An antibody Fv against a GspF domain protein

A phenylalanine, one residue from the C terminus, is the only aromatic side chain in this binding site. It belongs to the target, a type II secretion system GspF domain-containing protein from Lentisphaerota, and lies in a short tail beside helices rich in acidic residues. The binder is an antibody Fv. All structures here are models, and every gain, loss or tie in binding is computed rather than measured.

Target sequence: MNLPDKQQRNARFWRKFLRLTRGRVPVLRTLEVVAGEENDAAFRAVISSIKEAMEQGTSMSQALRKYPSEFSASVIELVGMAEKSGAWDEILREIVDGLSEGTFE

Starting design: VH: EVQLVESGGGLVQPKGSLKLSCAASGFYFSVYAMNWVRQAPGKGLEWVARIKNKHSNYVTYYADSVKDRFTISRDDSQSMLYLQMNNLKTEDTAMYYCVRGPRGYWGQGTSVTVSS VL: DIQMTQSPASLSASVGETVTITCRASGNVNGRLAWFQQKQGKSPQLLVYNANNLGDGVPSRFSGSGSGTQYSLKINSLQPEDFGSYYCQHLYGSPYTFGGGTKLEIK

Binder residues are marked HC (heavy chain) or LC (light chain), and unmarked residues belong to the target. Numbering runs sequentially along each chain and follows no antibody convention. At the outset, CDR-H1 and CDR-H2 face the helix carrying Ser74, Glu77, Leu78 and Met81, along with the tail from Gly102 to Glu105. CDR-H1 also reaches Glu94 on the last helix, whose end is met by CDR-H3 and the light chain. Each mutant is made from the running best and compared with it.

1. In the HC F27V variant, the binder's predicted hold on the target is about the same. HC Phe27, in CDR-H1, only grazes Glu94, and the smaller valine only grazes Glu90. Next door, HC Tyr28 gains packing and a hydrogen bond with Glu90, to no evident advantage. The ring at HC position 27 probably contributes little. The starting design remains the running best.

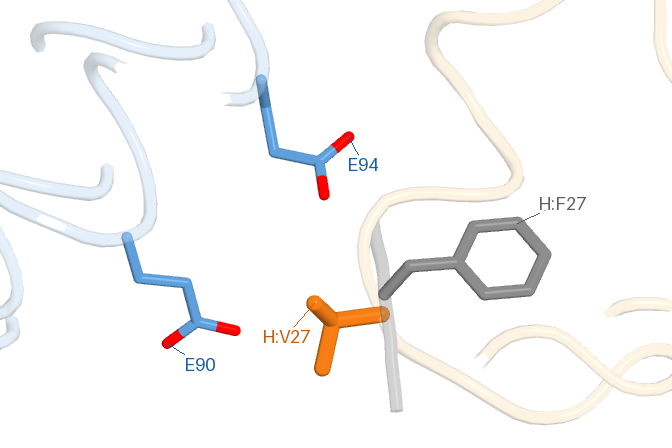
HC F27V near target Glu90 and Glu94, with the old side chain in gray, the new one in orange and the target's residues in blue. Here and below, any dashes link polar atoms that lie close in one sampled model; the text follows the consensus of the predictions, so the two can differ.

2. Owing to HC F27S/R103K, the complex is predicted to strengthen. HC Ser27 has no lasting contact with the target. In CDR-H3, HC Arg103 packs against Asp97 and Glu101 and forms a salt bridge with Asp97. Lysine keeps the charge and the bridge, and trades the Glu101 packing for a hydrogen bond from its own backbone. HC Tyr28 again engages Glu90, and HC Ala33 meets Glu105. Neither replacement can be credited alone, and both are carried forward in the new running best.

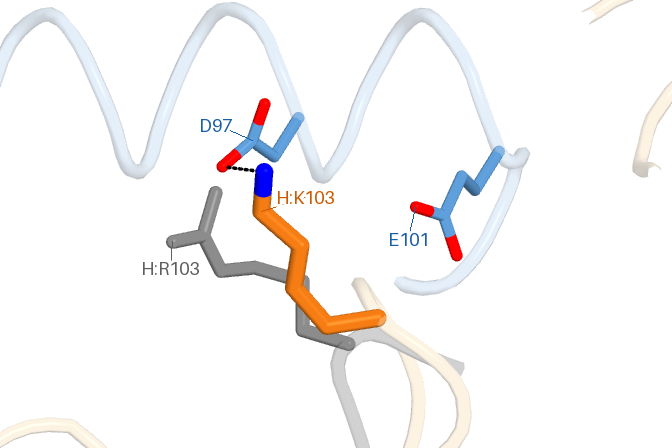
HC R103K with target Asp97 and Glu101.

3. As far as binding the target goes, HC N53Q/LC Y49H is predicted to be detrimental. HC Asn53, in CDR-H2, hydrogen-bonds to Ser74 and the Phe104 backbone, whereas the longer glutamine keeps only Ser74. The framework residue LC Tyr49 rests against Ser100 and Glu101, and histidine instead bonds to the Ser100 backbone. The binder shifts and makes new bonds to Ser74, but HC Ala33 loses its main-chain bond with Thr103. A disturbed grip on the tail may explain the decline. The mutant is dropped.

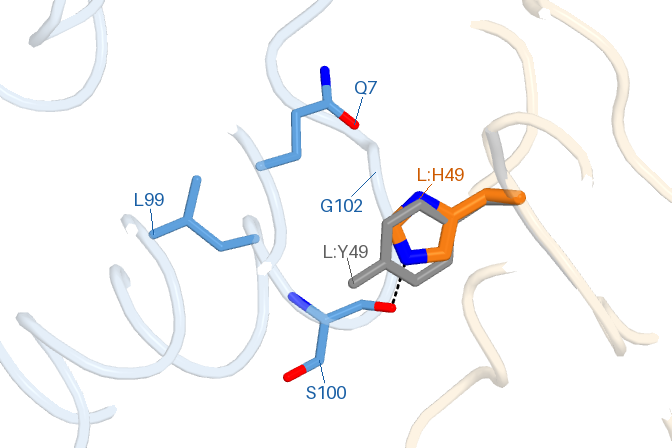
LC Y49H, with the old binder laid onto the new pose, near target Gln7, Leu99, Ser100 and Gly102.

4. HC S30R/N53Y appears to impair modelled binding severely. Beforehand, HC Ser30 in CDR-H1 just brushes Glu77, and HC Asn53 links Ser74 to the tail. The mutant has no reliable docked arrangement, so its contacts cannot be read. A tyrosine ring may be too bulky for the space the small amide occupies, but this pair does not separate the two replacements. Neither is kept.

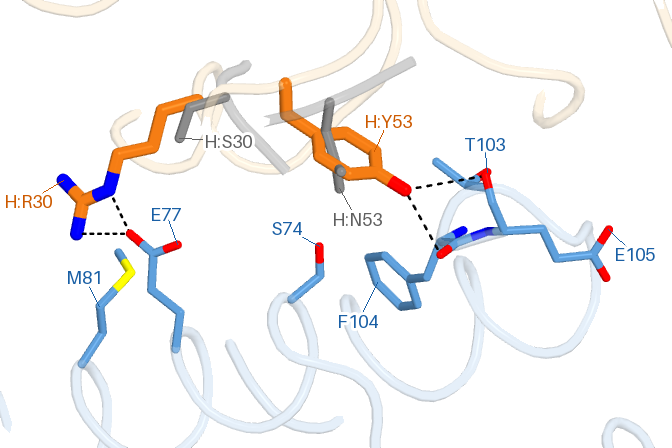
HC S30R/N53Y in the region of target Ser74, Glu77 and Phe104.

5. HC V31I/LC N50S seems to diminish predicted affinity. In CDR-H1, isoleucine lies against Glu77, Leu78 and Phe104, just as HC Val31 does. In CDR-L2, serine preserves the hydrogen bond from LC Asn50 to the Ser100 backbone. With the same partners before and after, the contacts do not explain the loss. The running best stands.

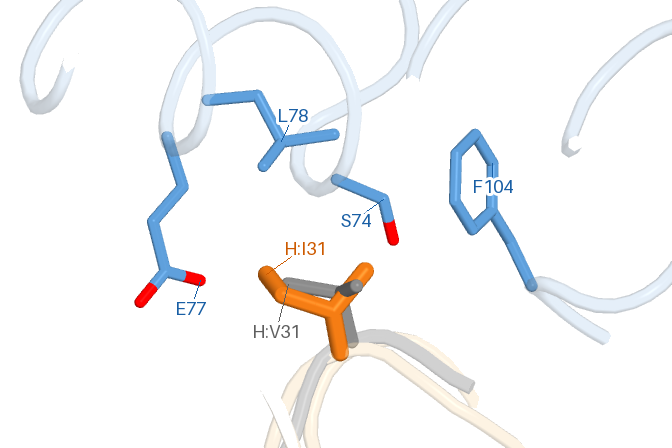
HC V31I with target Ser74, Glu77, Leu78 and Phe104.

6. With HC A33P/G101D introduced, computed affinity falls sharply. HC Ala33, in CDR-H1, pairs its backbone with that of Thr103. Proline, which has no amide hydrogen to donate, merely leans on Thr103. Aspartate at HC position 101, in CDR-H3, hardly touches Thr103, like the glycine before it, yet brings negative charge toward an acidic surface. HC Arg50 and HC Asn53 also lose their bonds to the tail's backbone. Either replacement could be responsible, and both are discarded.

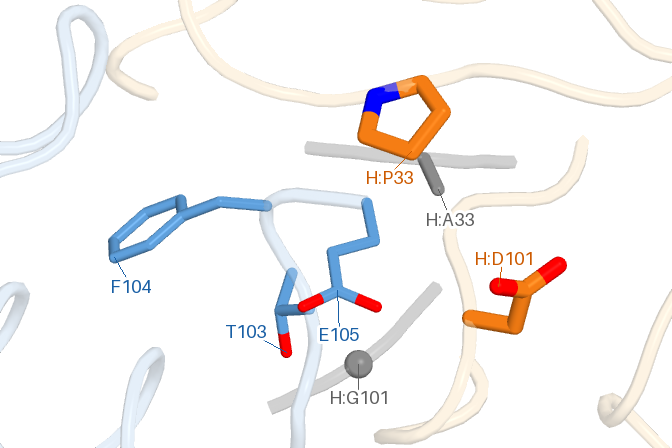
HC A33P/G101D beside target Thr103, Phe104 and Glu105.

7. In the HC S30R/V31F variant, the binder's predicted hold on the target is stronger. Arginine turns the marginal contact of HC Ser30 with Glu77 into a salt bridge. Phenylalanine keeps the partners of HC Val31 (Glu77, Leu78 and Phe104) and extends to Ser74 and Met81. HC Tyr32 also settles against Gly98, and HC Arg50 bonds to the Gly102 backbone, although LC Tyr49 leaves Glu101. Charge pairing and fuller coverage of a hydrophobic patch may both help. Since HC Arg30 is accommodated here, suspicion in mutant 4 falls on the tyrosine. This pair joins the running best.

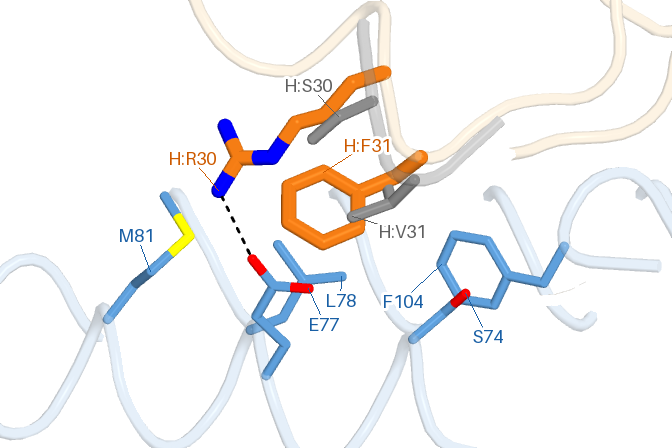
HC S30R/V31F with target Ser74, Glu77, Leu78, Met81 and Phe104.

8. Owing to HC N53I/LC R32G, the complex is predicted to weaken greatly. Isoleucine cannot make the side-chain hydrogen bonds of HC Asn53 and only skims Ser74, Thr103 and Phe104. LC Arg32, in CDR-L1, bonds to the backbone of Ser100 and Glu101, where carbonyls at a helix end suit a positive donor. Glycine makes no sustained contact there. HC Arg50 also releases the Glu105 backbone. Losing polar anchors on both chains probably accounts for the result, and the mutant is set aside.

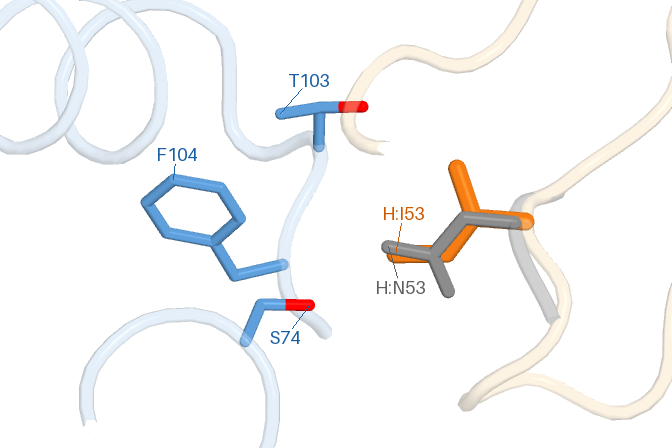
HC N53I near target Ser74, Thr103 and Phe104.

9. As far as binding the target goes, HC Y28F is predicted to be roughly neutral. HC Tyr28, in CDR-H1, spans two helices, touching Leu78 and Met81 on one and Glu90, Ile91 and Glu94 on the other. Phenylalanine gives up the hydrogen bond to Glu90 and the Met81 contact but retains the rest, while LC Asn50 picks up a bond to Gln8. The hydroxyl therefore looks dispensable. With no clear gain, the running best keeps tyrosine.

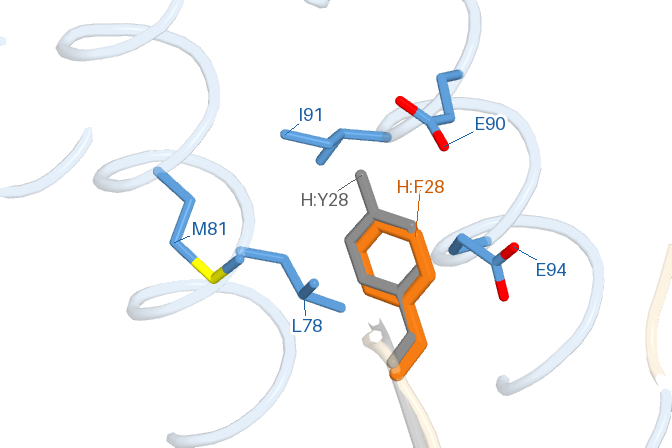
HC Y28F with target Leu78, Met81, Glu90, Ile91 and Glu94.

10. HC F31A appears to impair modelled binding heavily. The methyl group still touches Leu78 and Phe104, but it cannot reach Ser74, Glu77 or Met81 as the ring does. HC Arg30 comes to lie against Met81, while the neighbouring contacts gained in mutant 7 disappear. This single replacement shows that HC Phe31 matters in the running best, probably by covering the patch and steadying the residues around it. Phenylalanine stays.

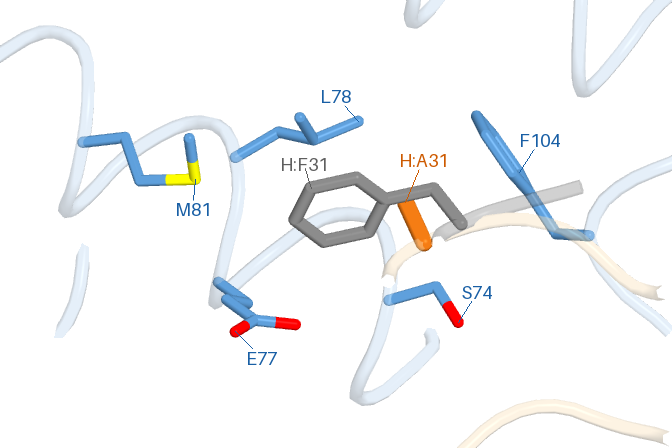
HC F31A with target Ser74, Glu77, Leu78, Met81 and Phe104.

11. HC Y32F/N53V seems to lower predicted affinity. HC Tyr32, in CDR-H1, hydrogen-bonds to both the side chain and the backbone of Glu94, with its ring against Gly98, Thr103 and Phe104. Phenylalanine preserves the packing but lacks the hydroxyl for those bonds. HC Val53 abandons Ser74 and Phe104 in favour of packing and a main-chain bond with Glu105. HC His55 takes over the vacated partners but lets go of Glu77. The rearrangement apparently does not make up for the missing polar groups, though the cost of each is unknown. The mutant is not retained.

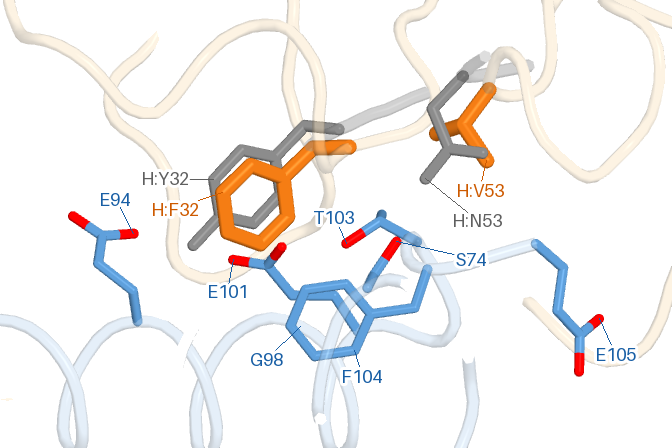
HC Y32F/N53V with target Ser74, Glu94, Gly98, Thr103, Phe104 and Glu105.

12. With HC Y28G introduced, computed affinity drops steeply. Glycine keeps none of the tyrosine's steady contacts across the two helices, and the salt bridge between HC Arg100 and Glu94 is lost as well. Taken with mutant 9, this suggests that the ring does most of the work, although glycine may also loosen the loop. The running best is unchanged.

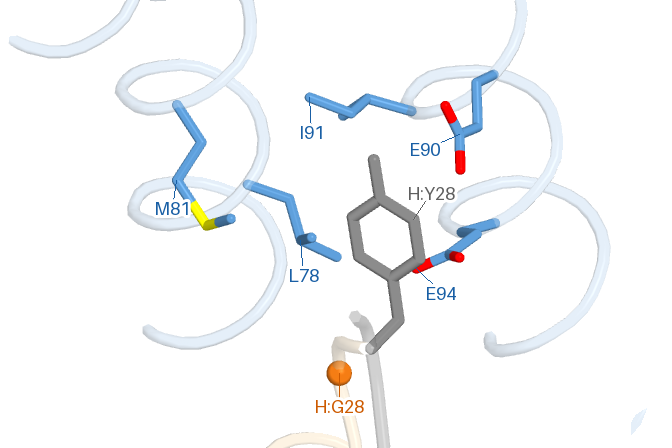
HC Y28G with target Leu78, Met81, Glu90, Ile91 and Glu94.

13. In the HC Y28W variant, the binder's predicted hold on the target is weaker. Tryptophan touches the same residues as tyrosine, but hydrogen-bonds to Glu94 instead of Glu90, and HC Phe31 loses contact with Ser74. The larger indole may nudge the loop out of its best fit. Of the side chains tried here, those with a lone six-membered ring fare best, and tyrosine remains.

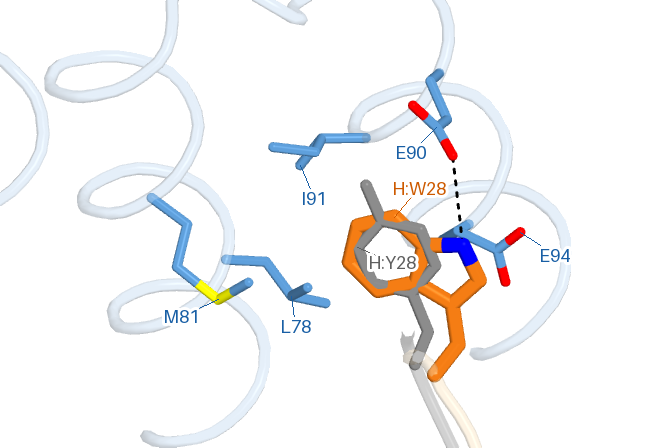
HC Y28W with target Leu78, Met81, Glu90, Ile91 and Glu94.

14. Owing to HC F31L/Y32A, the complex is predicted to weaken a great deal. HC Leu31 reaches only Leu78 and Phe104, and HC Ala32, without the bonds to Glu94, scarcely meets Thr103. CDR-H3 gains contacts with Ser100, Glu101 and Thr103, but HC Ala33, HC Arg50 and HC Asn53 each lose a contact with the tail. Removing both adjacent rings likely leaves this surface poorly covered. The pair is dropped.

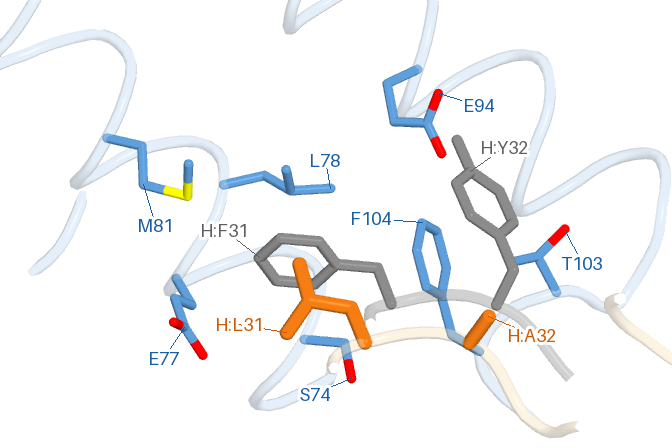
HC F31L/Y32A with target Leu78, Met81, Glu94, Thr103 and Phe104.

15. As far as binding the target goes, HC F31M/Y32I is predicted to be highly detrimental. Flexible methionine keeps all the partners of HC Phe31 except Met81. HC Ile32 touches Thr103 and Phe104 but loses Gly98 and the bonds to Glu94. Hydrophobic character alone thus seems insufficient for this pair of positions, and the running best keeps both aromatics.

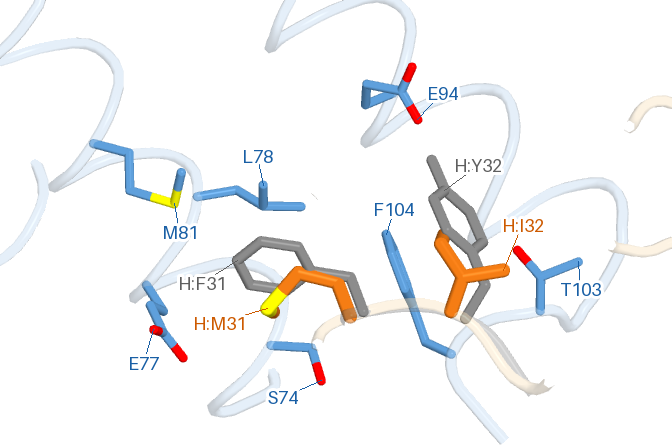
HC F31M/Y32I with target Leu78, Met81, Glu94, Thr103 and Phe104.

16. HC S56K appears to improve modelled binding. HC Ser56, in CDR-H2, has only glancing contact with Phe104 and Glu105. Lysine lies along Glu105, the target's last residue, and forms a salt bridge with it. HC Asn53 loses its bond to the Phe104 backbone, so that bond is evidently not essential. The gain belongs to this one replacement and most likely comes from the new charge pair. The mutant becomes the running best.

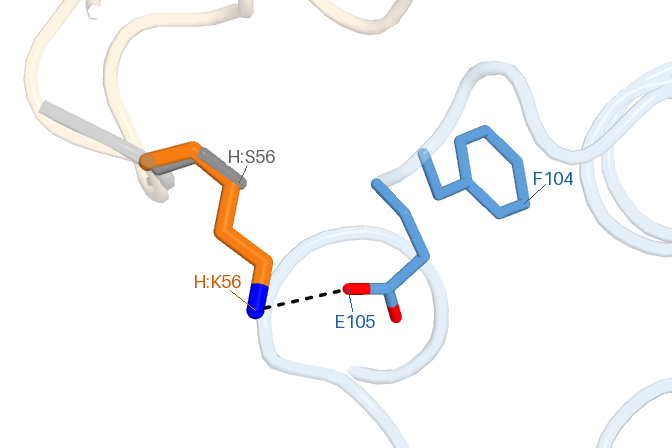
HC S56K with target Phe104 and Glu105.

17. HC R30A/N53R seems to diminish predicted affinity drastically. Alanine removes the charge that pairs HC Arg30 with Glu77, and a long arginine replaces the amide of HC Asn53 that bonds to Ser74. The model finds no trustworthy pose, so any explanation is tentative. As in mutant 4, a large residue at HC position 53 may not fit, and the missing salt bridge may add to the damage. Neither replacement is adopted.

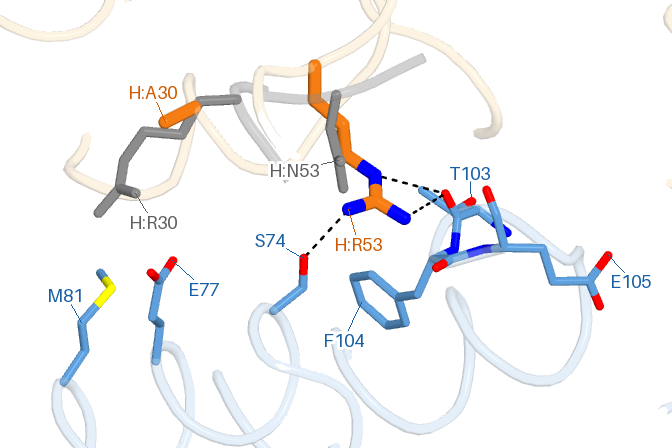
HC R30A/N53R in the region of target Ser74, Glu77 and Phe104.

18. With HC Y32T/LC R32Y introduced, computed affinity falls a long way. HC Thr32 retains only the Thr103 contact, giving up Glu94, Gly98 and Phe104. LC Tyr32 rests on Pro4 as the arginine does, but bonds to Gln7 instead of the Glu101 backbone. The result fits the other mutants lacking a ring at HC position 32, though the light-chain replacement may share the blame. The mutant is discarded.

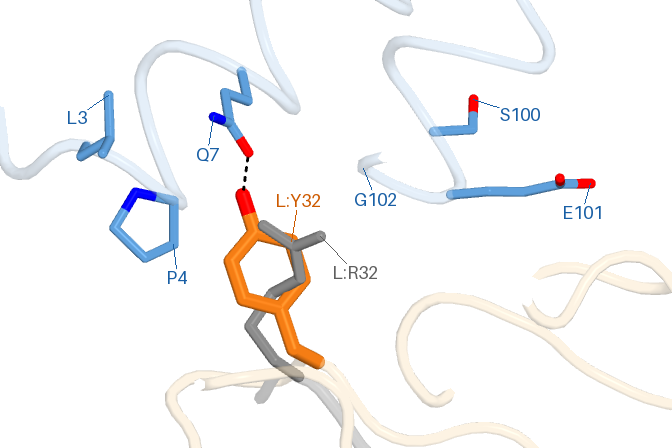
LC R32Y with target Pro4, Gln7, Ser100 and Glu101.

The best design overall is mutant 16, which carries HC F27S/S30R/V31F/S56K/R103K and the original light chain. It is predicted to bind far better than the starting design, and its interface is modelled with confidence.

Final design: VH: EVQLVESGGGLVQPKGSLKLSCAASGSYFRFYAMNWVRQAPGKGLEWVARIKNKHKNYVTYYADSVKDRFTISRDDSQSMLYLQMNNLKTEDTAMYYCVRGPKGYWGQGTSVTVSS VL: DIQMTQSPASLSASVGETVTITCRASGNVNGRLAWFQQKQGKSPQLLVYNANNLGDGVPSRFSGSGSGTQYSLKINSLQPEDFGSYYCQHLYGSPYTFGGGTKLEIK

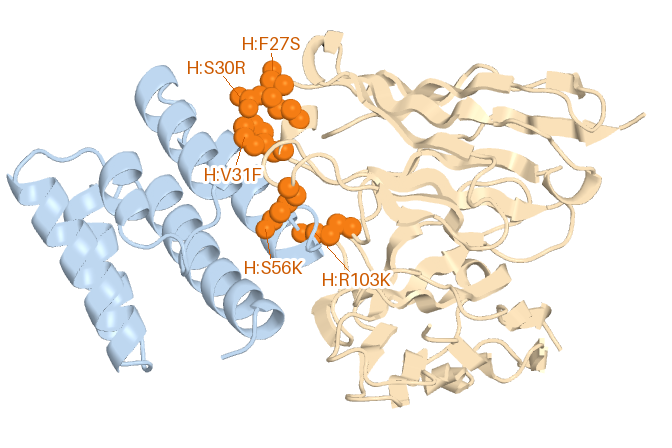
The whole final complex, with the target in pale blue, the binder in pale orange and the side chains that differ from the start as orange spheres.

For this target, the predictions favor an aromatic core in CDR-H1. HC position 28 needs tyrosine or phenylalanine against Leu78 and Ile91, with tryptophan worse and glycine far worse. HC position 31 does best with phenylalanine over Leu78 and Met81. HC position 32 appears to want tyrosine, bonded to Glu94 and resting on the tail, although it is only ever changed alongside another residue.

Around that core, the predictions favor positive side chains facing the acids: HC Arg30 at Glu77, HC Lys56 at Glu105, HC Arg100 at Glu94 and Glu101, and HC Lys103 at Asp97. Of these, only HC Lys56 is tested alone. The best design also keeps hydrogen bonds from HC Asn53 to Ser74, and from HC Ala33, HC Arg50, LC Arg32 and LC Asn50 to the target's C-terminal backbone, while HC position 27 tolerates a small residue. The changes to avoid are stripping the rings from the core and, on the less direct evidence of paired replacements, putting bulky or nonpolar residues at HC position 53, removing LC Arg32, or combining proline at HC position 33 with aspartate at HC position 101.